# Mutating a nanobody against a DUF2004 domain-containing protein

The target is a DUF2004 domain-containing protein from Clostridiaceae, and the sequence used here may be one domain of it.

Target sequence: MLDKNTIIQNLQNEGLDEIDEIEYDDEDVIVLNFFYTFDETELDAARQFANDNAEEEKTEDEWYEECFLPYLTDMAADNIKDIVDEIGEKFDLEGEFILYEMDRDYHDQCECILVLTKKGKDVDIEQILEEIEQ

The binder is a nanobody (VHH) of 121 residues. Both chains are numbered sequentially, not by an antibody scheme.

Starting nanobody: EVQLLESGGGEVQPGGSLRLSCAASGFSVRNSLLHWYRQAPGKQREWVSTIFISGTTKYASSVKGRFTISRDNAKNTLYLQMSSLRAEDTAVYYCAKQTAYVVGGSGDNYWGQGTLVTVKP

This is the structural model for those sequences.
Amino acid sequence: MLDKNTIIQNLQNEGLDEIDEIEYDDEDVIVLNFFYTFDETELDAARQFANDNAEEEKTEDEWYEECFLPYLTDMAADNIKDIVDEIGEKFDLEGEFILYEMDRDYHDQCECILVLTKKGKDVDIEQILEEIEQ
Amino acid sequence: EVQLLESGGGEVQPGGSLRLSCAASGFSVRNSLLHWYRQAPGKQREWVSTIFISGTTKYASSVKGRFTISRDNAKNTLYLQMSSLRAEDTAVYYCAKQTAYVVGGSGDNYWGQGTLVTVKP
């Protein structure tokens, strides 16, 4: 029997925070929510990127919405993908995830949903997300 | 169909309290990422508070310690308990549901119609 606790512990060891299971009515599917937390180095890199790439007369809103927040989202997505791919190899699973957008006033953490399935099983993450919101 | 309906706004004296409600239909508040925003006359809409799917809450610095976001899963309702109200809290308050979508996409929020809070000078 695949041990969900072992999977969760491995995700925690890779640095993902507050991992919880969301109930879903398919025994071949595991749905988890968690946070990716940015450290100050990551936040500073996003600020540097935004300063370097925002046009000089852009508003503060454009600095955040076009440069800073997309950079953080891309960084988190890249790191999470690496973690999910490693877990997928270890437990013979496939993973897909989503990230929720952050706000200009709140961007130290990003909430995420991860769907893990047996390899070869076709899943539609958008349909699963709609179903868990029921 | 996703719908959000705010209520509970009104006039209060400085230092007073109000509880705003957001009745949700077409989805469950339990597994949704939900927000409160506000917009004062002539100003941009600003973020006030978020309750995450996990139940974790976050607040704008201007309201931290005075406002509390919560949800009642049985009533399918989001709340904002406001206390120690100040004149600068006068605004139309909106609840919002963030759309879930795949990595790299941008989703539109679903918005309520808003409820007016007026803190008398």
């Amino acid at each position: 029997m695949l041990d969900k606790n072992t999977i969760i512990q491995n995700l925690q060891n890779e640095g993902l925070d507050e991992i919880d299971e969301i109930e879903y009515d398919d025994e071949d599917v595991i749905v988890l929510n968690f946070f990716y937390t940015f450290d100050e180095t990551e936040l500073d890199a996003a600020r540097q990127f935004a300063n370097d790439n925002a046009e000089e007369e852009k508003t503060e809103d454009e600095w955040y919405e076009e440069c800073f927040l997309p950079y953080l989202t891309d960084m988190a997505a890249d790191n999470i993908k690496d973690i999910v791919d490693e877990i997928g190899e270890k437990f013979d699973l496939e993973g897909e995830f989503i990230l929720y957008e952050m706000d200009r006033d709140y961007h130290d953490q990003c909430e995420c949903i991860l769907v893990l399935t047996k390899k070869g099983k076709d899943v539609d993450i958008e349909q699963i997300l709609e179903e868990i919101e029921q | 169909e996703v719908q959000l309906l705010e209520s509970g706004g009104g006039e209060v004296q400085p230092g007073g309290s109000l509880r705003l409600s957001c009745a949700a239909s077409g989805f469950s508040v339990r597994n949704s990422l939900l927000h409160w925003y506000r917009q004062a006359p002539g100003k941009q809409r600003e973020w006030v508070s978020t309750i995450f799917i996990s139940g974790t809450t976050k607040y704008a610095s201007s309201v931290k310690g005075r406002f509390t976001i919560s949800r009642d899963n049985a009533k399918n309702t989001l709340y904002l308990q406001m206390s120690s109200l100040r004149a600068e809290d006068t605004a139309v308050y909106y609840c919002a549901k963030q759309t879930a979508y795949v990595v790299g996409g941008s989703g539109d929020n679903y918005w309520g119609q808003g409820t007016l809070v007026t803190v008398k000078p």

The site centers on target strands bearing F35, I98, Y100, E111 and I113. Around this partly hydrophobic patch lie acidic residues, including E18, E101 and D103 in loops and E133 in a helix. At the start, the nanobody's CDR1 meets the target's C-terminal end, CDR2 covers F35 and E111, and CDR3 lies along the stretch around Y100. Framework residue W47 rests against target D103, D105 and Y106.

All structures and binding effects described here are computed, not measured. Each round mutates the current lead, which at first is the starting nanobody.

## Round 1: A100P

A100P, in CDR3, is favored by the calculation. Alanine lies against target Y100 and L129, whereas proline lies against I98 and Y100, and the neighboring binder residue Y101 gains a backbone-to-backbone hydrogen bond with target L99. Proline restricts the backbone, so it may hold the loop in a shape that pairs with the target strand. This variant becomes the current lead.

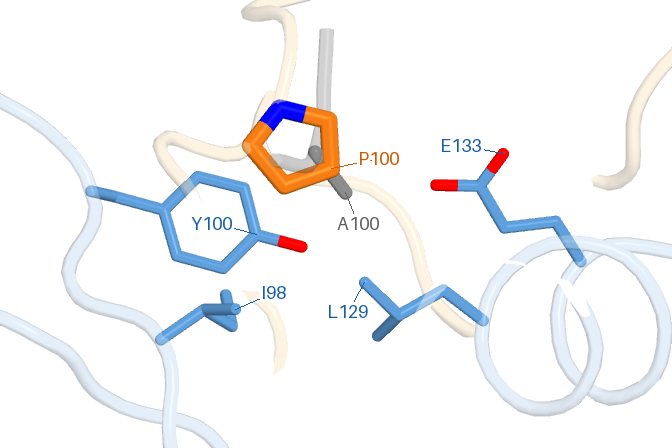
Close-up of A100P, with the old side chain in gray, the new one in orange and target I98, Y100, L129 and E133 in blue. Each close-up shows one of several predicted models, with close polar atoms joined by dashes; the text goes by what most predictions agree on, which may be fewer bonds.

## Round 2: T99M

With T99M in CDR3, predicted affinity is essentially unchanged. Threonine only grazes target Y100, and the longer methionine does the same. The extra hydrophobic surface apparently finds nothing to cover, and the lead keeps T99.

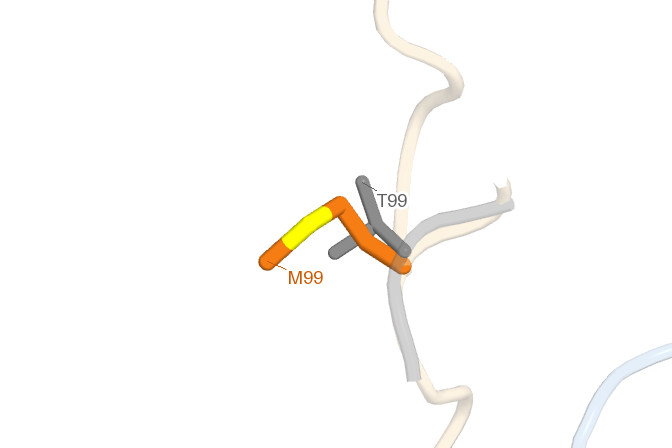
Close-up of T99M, with no target residue near enough to be drawn.

## Round 3: T50Y and Y101W

T50Y in CDR2 and Y101W in CDR3 are together strongly disfavored. In the lead, binder T50 brushes target Y106, while binder Y101 bonds to the backbone of target L99 and rests against E101. The mutant cannot be placed reliably on the target, so it offers no contacts to compare. Both mutations add bulk and could crowd the interface, but their effects cannot be separated. Neither is kept.

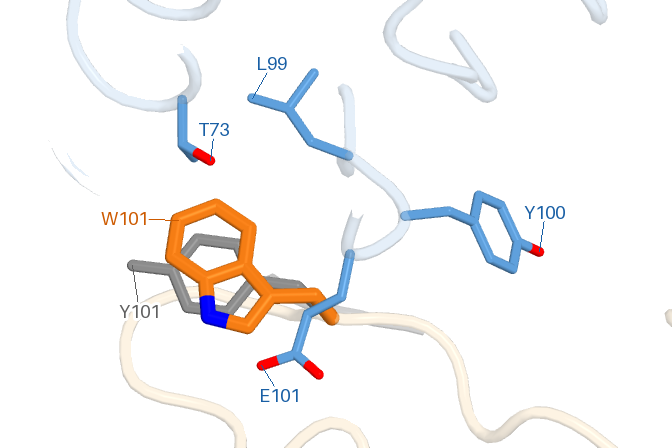
Close-up of Y101W with target T73, L99, Y100 and E101.

## Round 4: G26I

The CDR1 mutation G26I ranks about level with the current lead. Glycine has no lasting contact with the target, and isoleucine only just reaches target Q134. A hydrogen bond from framework Q44 to target D61 disappears without an evident net cost. Position 26 seems peripheral, and glycine stays.

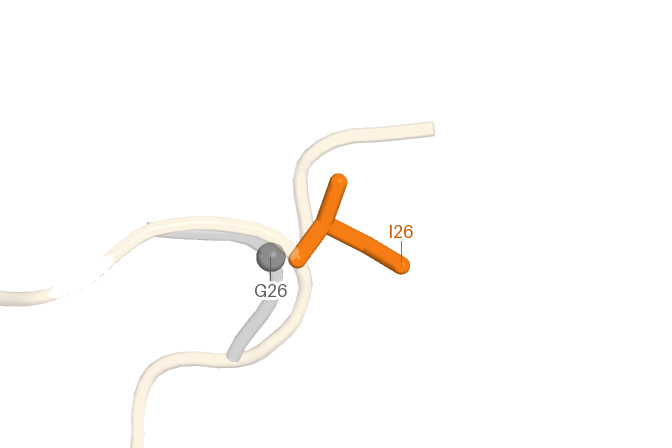
Close-up of G26I, with no target residue close enough to show.

## Round 5: K58Q

K58Q, in CDR2, is expected to reduce affinity. Lysine forms a salt bridge with target D108 and both lies against and hydrogen-bonds to Q109. Glutamine retains only the hydrogen bond. A shorter, neutral amide cannot pair charges with a carboxylate, which probably explains the loss. The lead keeps K58.

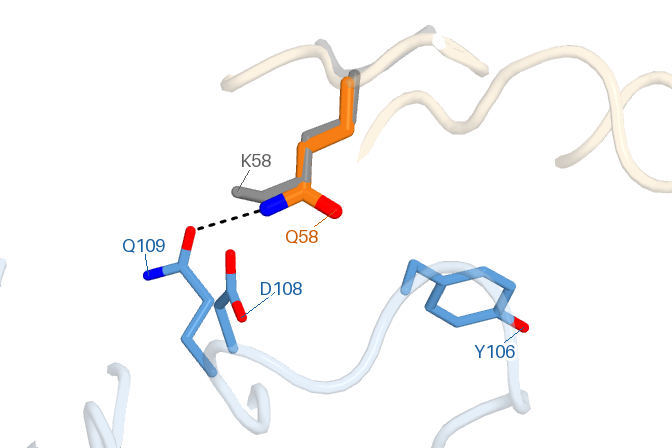
Close-up of K58Q with target Y106, D108 and Q109.

## Round 6: Y101L

With Y101L in CDR3, predicted affinity rises. Leucine preserves both the backbone hydrogen bond to target L99 and the contact with target E101, while the bond from binder Q44 to target D61 drops out. These contacts do not explain the gain, although a smaller side chain may fit more easily beside the strand. The new lead carries A100P and Y101L.

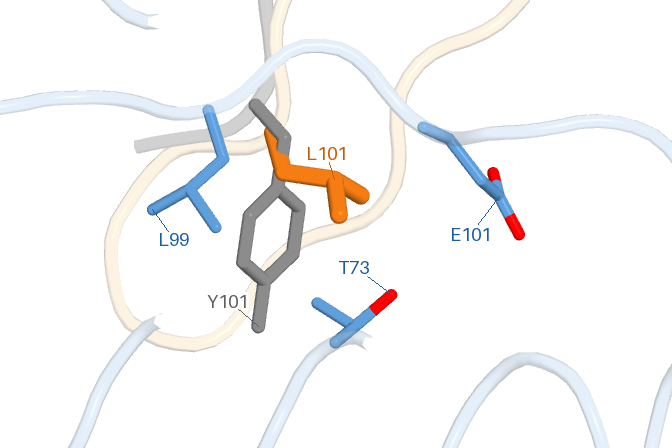
Close-up of Y101L with target T73, L99 and E101.

## Round 7: S28K and P100D

Combining S28K in CDR1 with P100D in CDR3 is computed to be highly unfavorable. In the lead, binder S28 shares a backbone hydrogen bond with target E133 and touches Q134, and binder P100 now sits against target I98, Y100 and L129. No dependable binding arrangement emerges for the mutant. Aspartate would put a charge into a hydrophobic patch on an already acidic target, a plausible cause, though S28K may contribute. Both mutations are dropped.

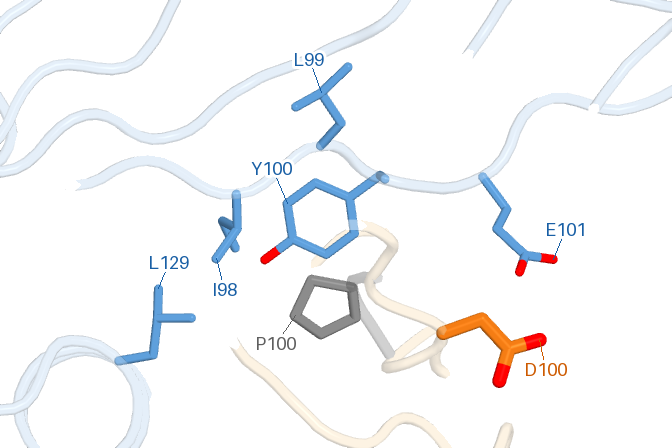
Close-up of P100D with target I98, L99, Y100, E101 and L129.

## Round 8: P100L

P100L, alone at the same CDR3 position, makes predicted affinity fall sharply. Proline fits against target I98, Y100 and L129, but with leucine the calculation finds no convincing complex. Hydrophobic character is evidently not enough. Since alanine and proline both allow a defined interface, the position probably needs a compact residue, with proline's rigidity a further benefit. P100 stays.

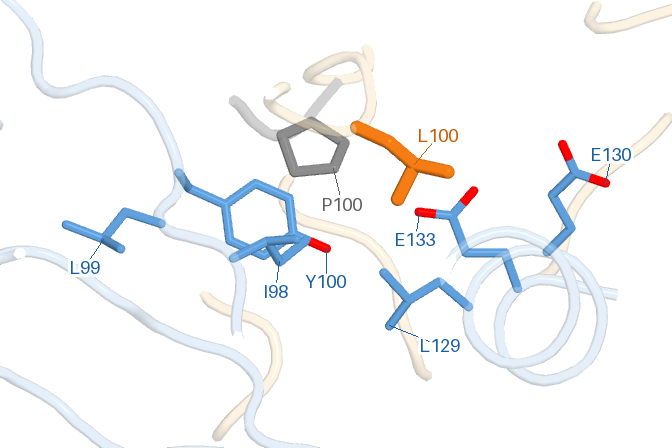
Close-up of P100L with target I98, L99, Y100, L129, E130 and E133.

## Round 9: F52L

F52L, in CDR2, ranks far lower than the current lead. Phenylalanine rests against target F35 and E111, whereas the placement of the leucine variant is too uncertain to interpret. Leucine lacks the broad, flat face of an aromatic ring, which may be needed to cover these strands and support CDR2. The lead retains F52.

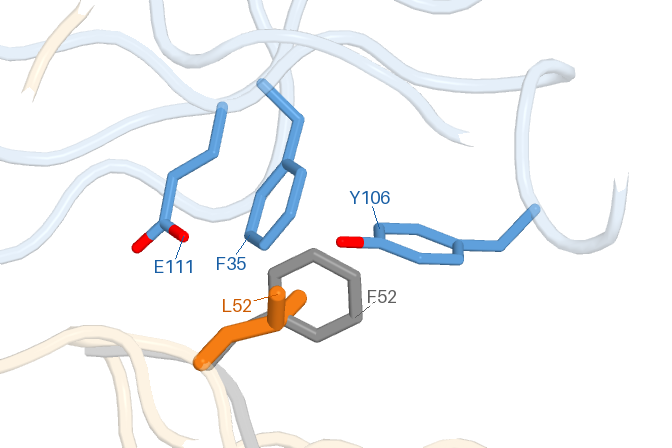
Close-up of F52L with target F35, Y106 and E111.

## Round 10: T56K and V102I

T56K in CDR2 and V102I in CDR3 are jointly expected to enhance affinity. Where threonine hydrogen-bonds to target E18, lysine makes a salt bridge with it, lies along E18 and F35, and hydrogen-bonds to Q109. Valine scarcely reaches target E126, while the slightly larger isoleucine settles against it. Elsewhere, framework Y37 gains a hydrogen bond to target D103, and binder P100 loses contact with target L129.

Both charge pairing and closer packing could help, so neither mutation can take the credit alone. Both join A100P and Y101L in the current lead.

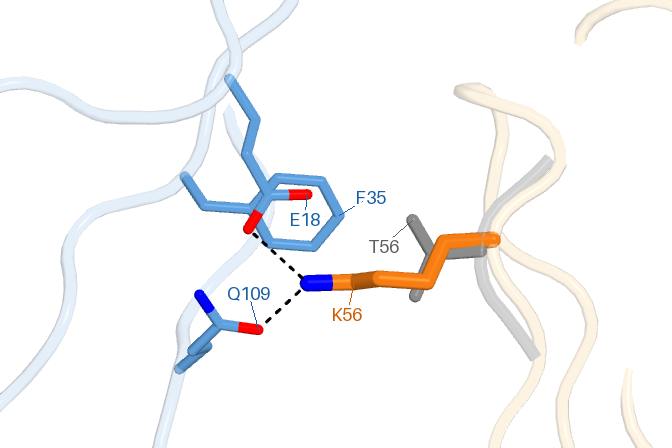
Close-up of T56K with target E18, F35 and Q109.

## Round 11: K56R and T57I

The adjacent CDR2 mutations K56R and T57I are disfavored by the calculation. Arginine reproduces lysine's interactions with target E18, F35 and Q109, and neither residue at binder position 57 engages the target steadily. Binder P100 even regains contact with target L129. The contacts therefore do not account for the decline, which could come from either mutation. The lead is unchanged.

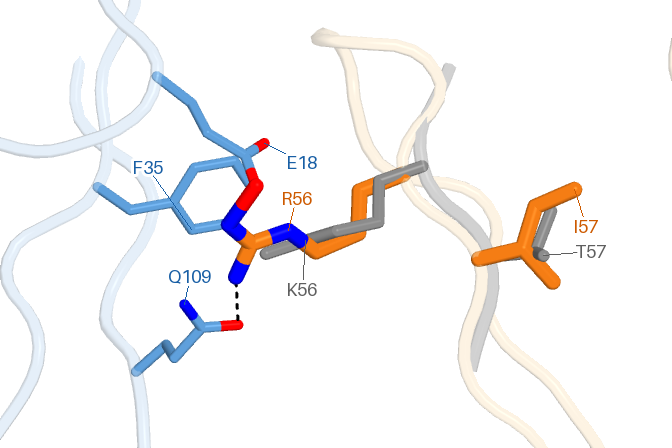
Close-up of K56R and T57I with target E18, F35 and Q109.

## Round 12: S54T

With S54T in CDR2, predicted affinity falls. Serine sits against target F35 and hydrogen-bonds through its backbone to E111. Threonine keeps that bond and adds one to target N33, but trades the F35 contact for N33, which binder I53 now touches too. The added methyl group may nudge the loop away from a better fit on F35, so new contacts need not mean a better design. S54 stays.

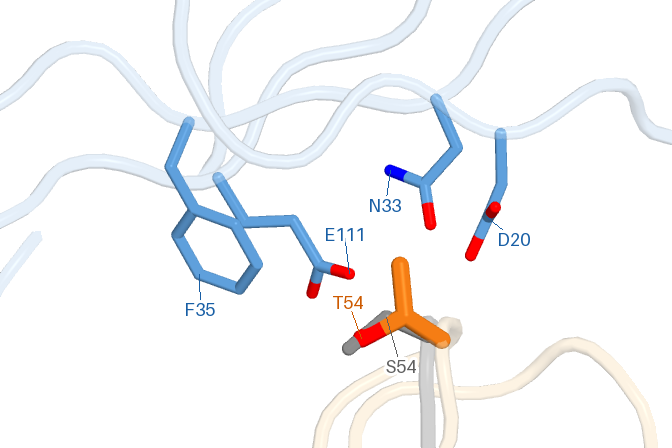
Close-up of S54T with target D20, N33, F35 and E111.

## Round 13: G55S

G55S, also in CDR2, is computed to be roughly neutral. Neither glycine nor serine holds a contact with the target. Binder I53 picks up target N33, and binder Y37 loses its bond to target D103, with little net effect. The lead keeps glycine.

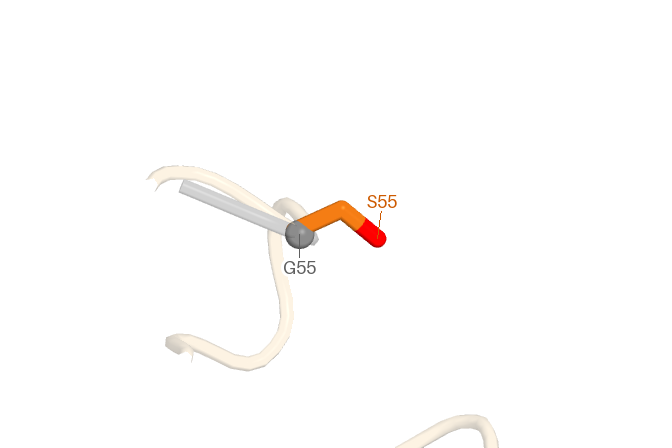
Close-up of G55S, with no target residue near enough to appear.

## Round 14: L101I and V103G

The CDR3 pair L101I and V103G leaves predicted affinity about where it is. Leucine in the current lead touches target T73 and E101 and bonds to the backbone of L99, and isoleucine keeps all but the T73 contact. Binder V103, which lies against target F97 and I98 in the starting design, has no persistent contact by this stage, and nor does glycine. The preserved backbone pairing may be why the pair is tolerated. Neither mutation is carried forward.

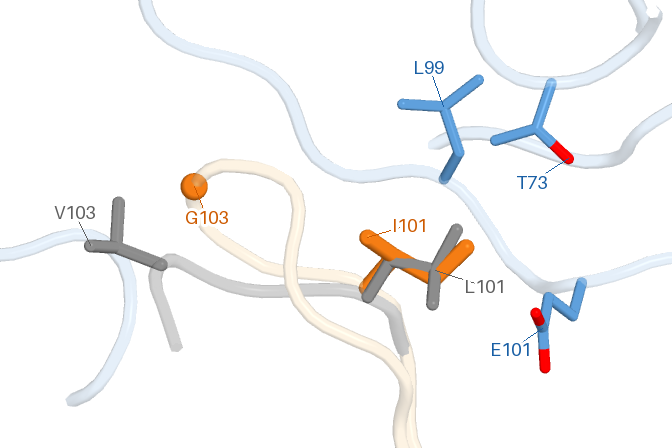
Close-up of L101I and V103G with target T73, L99 and E101.

## Round 15: S28Y and N31L

S28Y and N31L, both in CDR1, are expected to reduce affinity greatly. Tyrosine keeps serine's backbone bond to target E133 and its contact with Q134. Leucine touches target I22 and I132, but its side chain cannot replace asparagine's hydrogen bond to the I132 backbone. Meanwhile, binder S54 gains a backbone bond to target N33, and binder Y37 loses its bond to target D103.

Losing the polar anchor at N31 is a plausible cause, although the bulk of tyrosine cannot be ruled out. Both mutations are discarded.

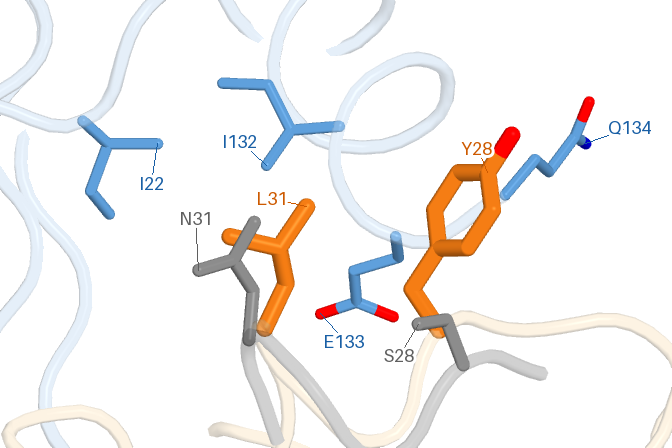
Close-up of S28Y and N31L with target I22, I132, E133 and Q134.

## Round 16: G105E

G105E, in CDR3, is neither favored nor disfavored. The position makes no sustained target contact before or after, although the bond from binder Y37 to target D103 is lost. The new negative charge probably lies too far from the acidic surface to matter. G105 remains in the lead.

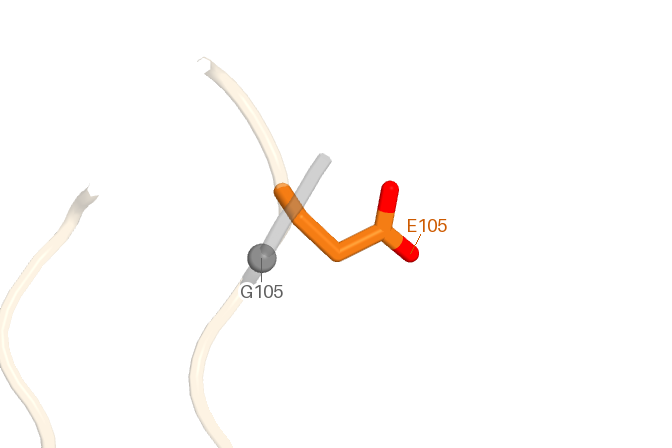
Close-up of G105E, with no target residue close enough to be drawn.

## Round 17: Q98H

Q98H, in CDR3, is strongly disfavored by the calculation. Glutamine lies against target Y100 and hydrogen-bonds to the backbone of E101, while histidine only skims both residues. Histidine can form hydrogen bonds too, but its rigid ring probably cannot match the reach and angle of the flexible amide side chain. The lead keeps Q98.

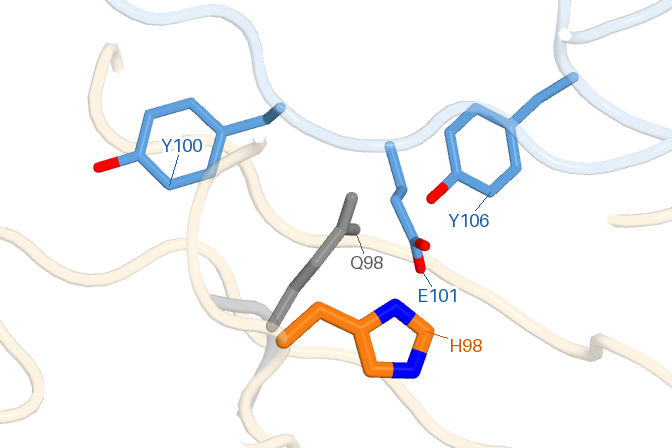
Close-up of Q98H with target Y100, E101 and Y106.

## Round 18: S106P

S106P, in CDR3, ranks about the same as the current lead. Serine has a glancing contact with target E101, and proline has no steady one. Stiffening this part of the loop seems to offer little, perhaps because it has no close interaction to hold in place. The mutation is not adopted.

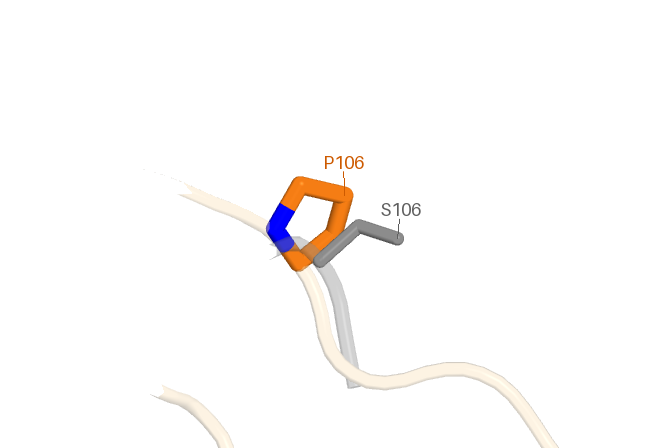
Close-up of S106P, with no target residue near enough to show.

## The final design: T56K, A100P, Y101L and V102I

The best design overall is the lead from round 10. It ranks far higher than the starting nanobody, and its interface is predicted with confidence.

Final nanobody: EVQLLESGGGEVQPGGSLRLSCAASGFSVRNSLLHWYRQAPGKQREWVSTIFISGKTKYASSVKGRFTISRDNAKNTLYLQMSSLRAEDTAVYYCAKQTPLIVGGSGDNYWGQGTLVTVKP

In its modelled complex, binder L33 and I53 touch target Y100, binder H35 hydrogen-bonds to target Y106, and framework W47 rests against target D105 and Y106. Framework Y37 and Q44 bond to target D103 and D61 respectively, though these bonds come and go among similarly ranked variants.

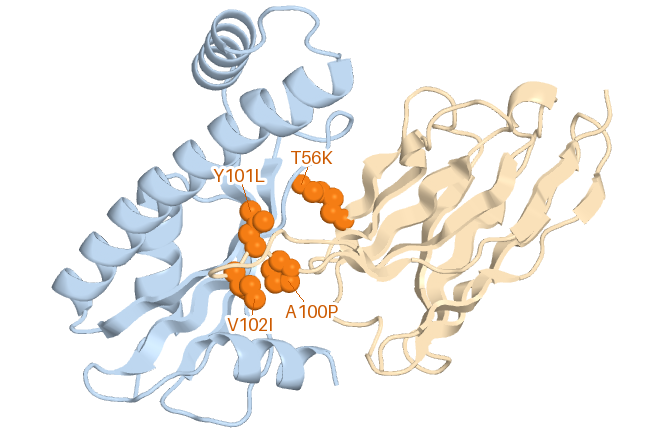
The whole final complex, with the target in pale blue, the binder in pale orange and the side chains that differ from the start as orange spheres.

## What this target wants from a binder

In CDR3, the predictions favor a close fit along target residues I98 to E101. That means glutamine at binder position 98 to reach the target backbone, compact and rigid proline at 100, and leucine in preference to tyrosine at 101, where the backbone pairs with target L99. Isoleucine at 102 reaches target E126, though its predicted benefit is seen only together with T56K.

In CDR2, they favor aromatic F52 and small S54 against target F35, with lysines at 56 and 58 to meet target E18 and D108. In CDR1, they favor keeping S28 and N31, which hydrogen-bond to the backbone near the target's C-terminus.

The calculations argue against leucine at binder position 52 or 100, histidine at 98, threonine at 54 and loss of the charge at 58. They also disfavor the pairs T50Y with Y101W, S28K with P100D, K56R with T57I, and S28Y with N31L. The mutations tried at positions with little target contact, such as 26, 55, 99, 105 and 106, bring no predicted gain. Overall, the predictions favor closely fitting side chains over the central strands, intact hydrogen bonds to the target backbone, and positive charges where they can reach the acidic rim.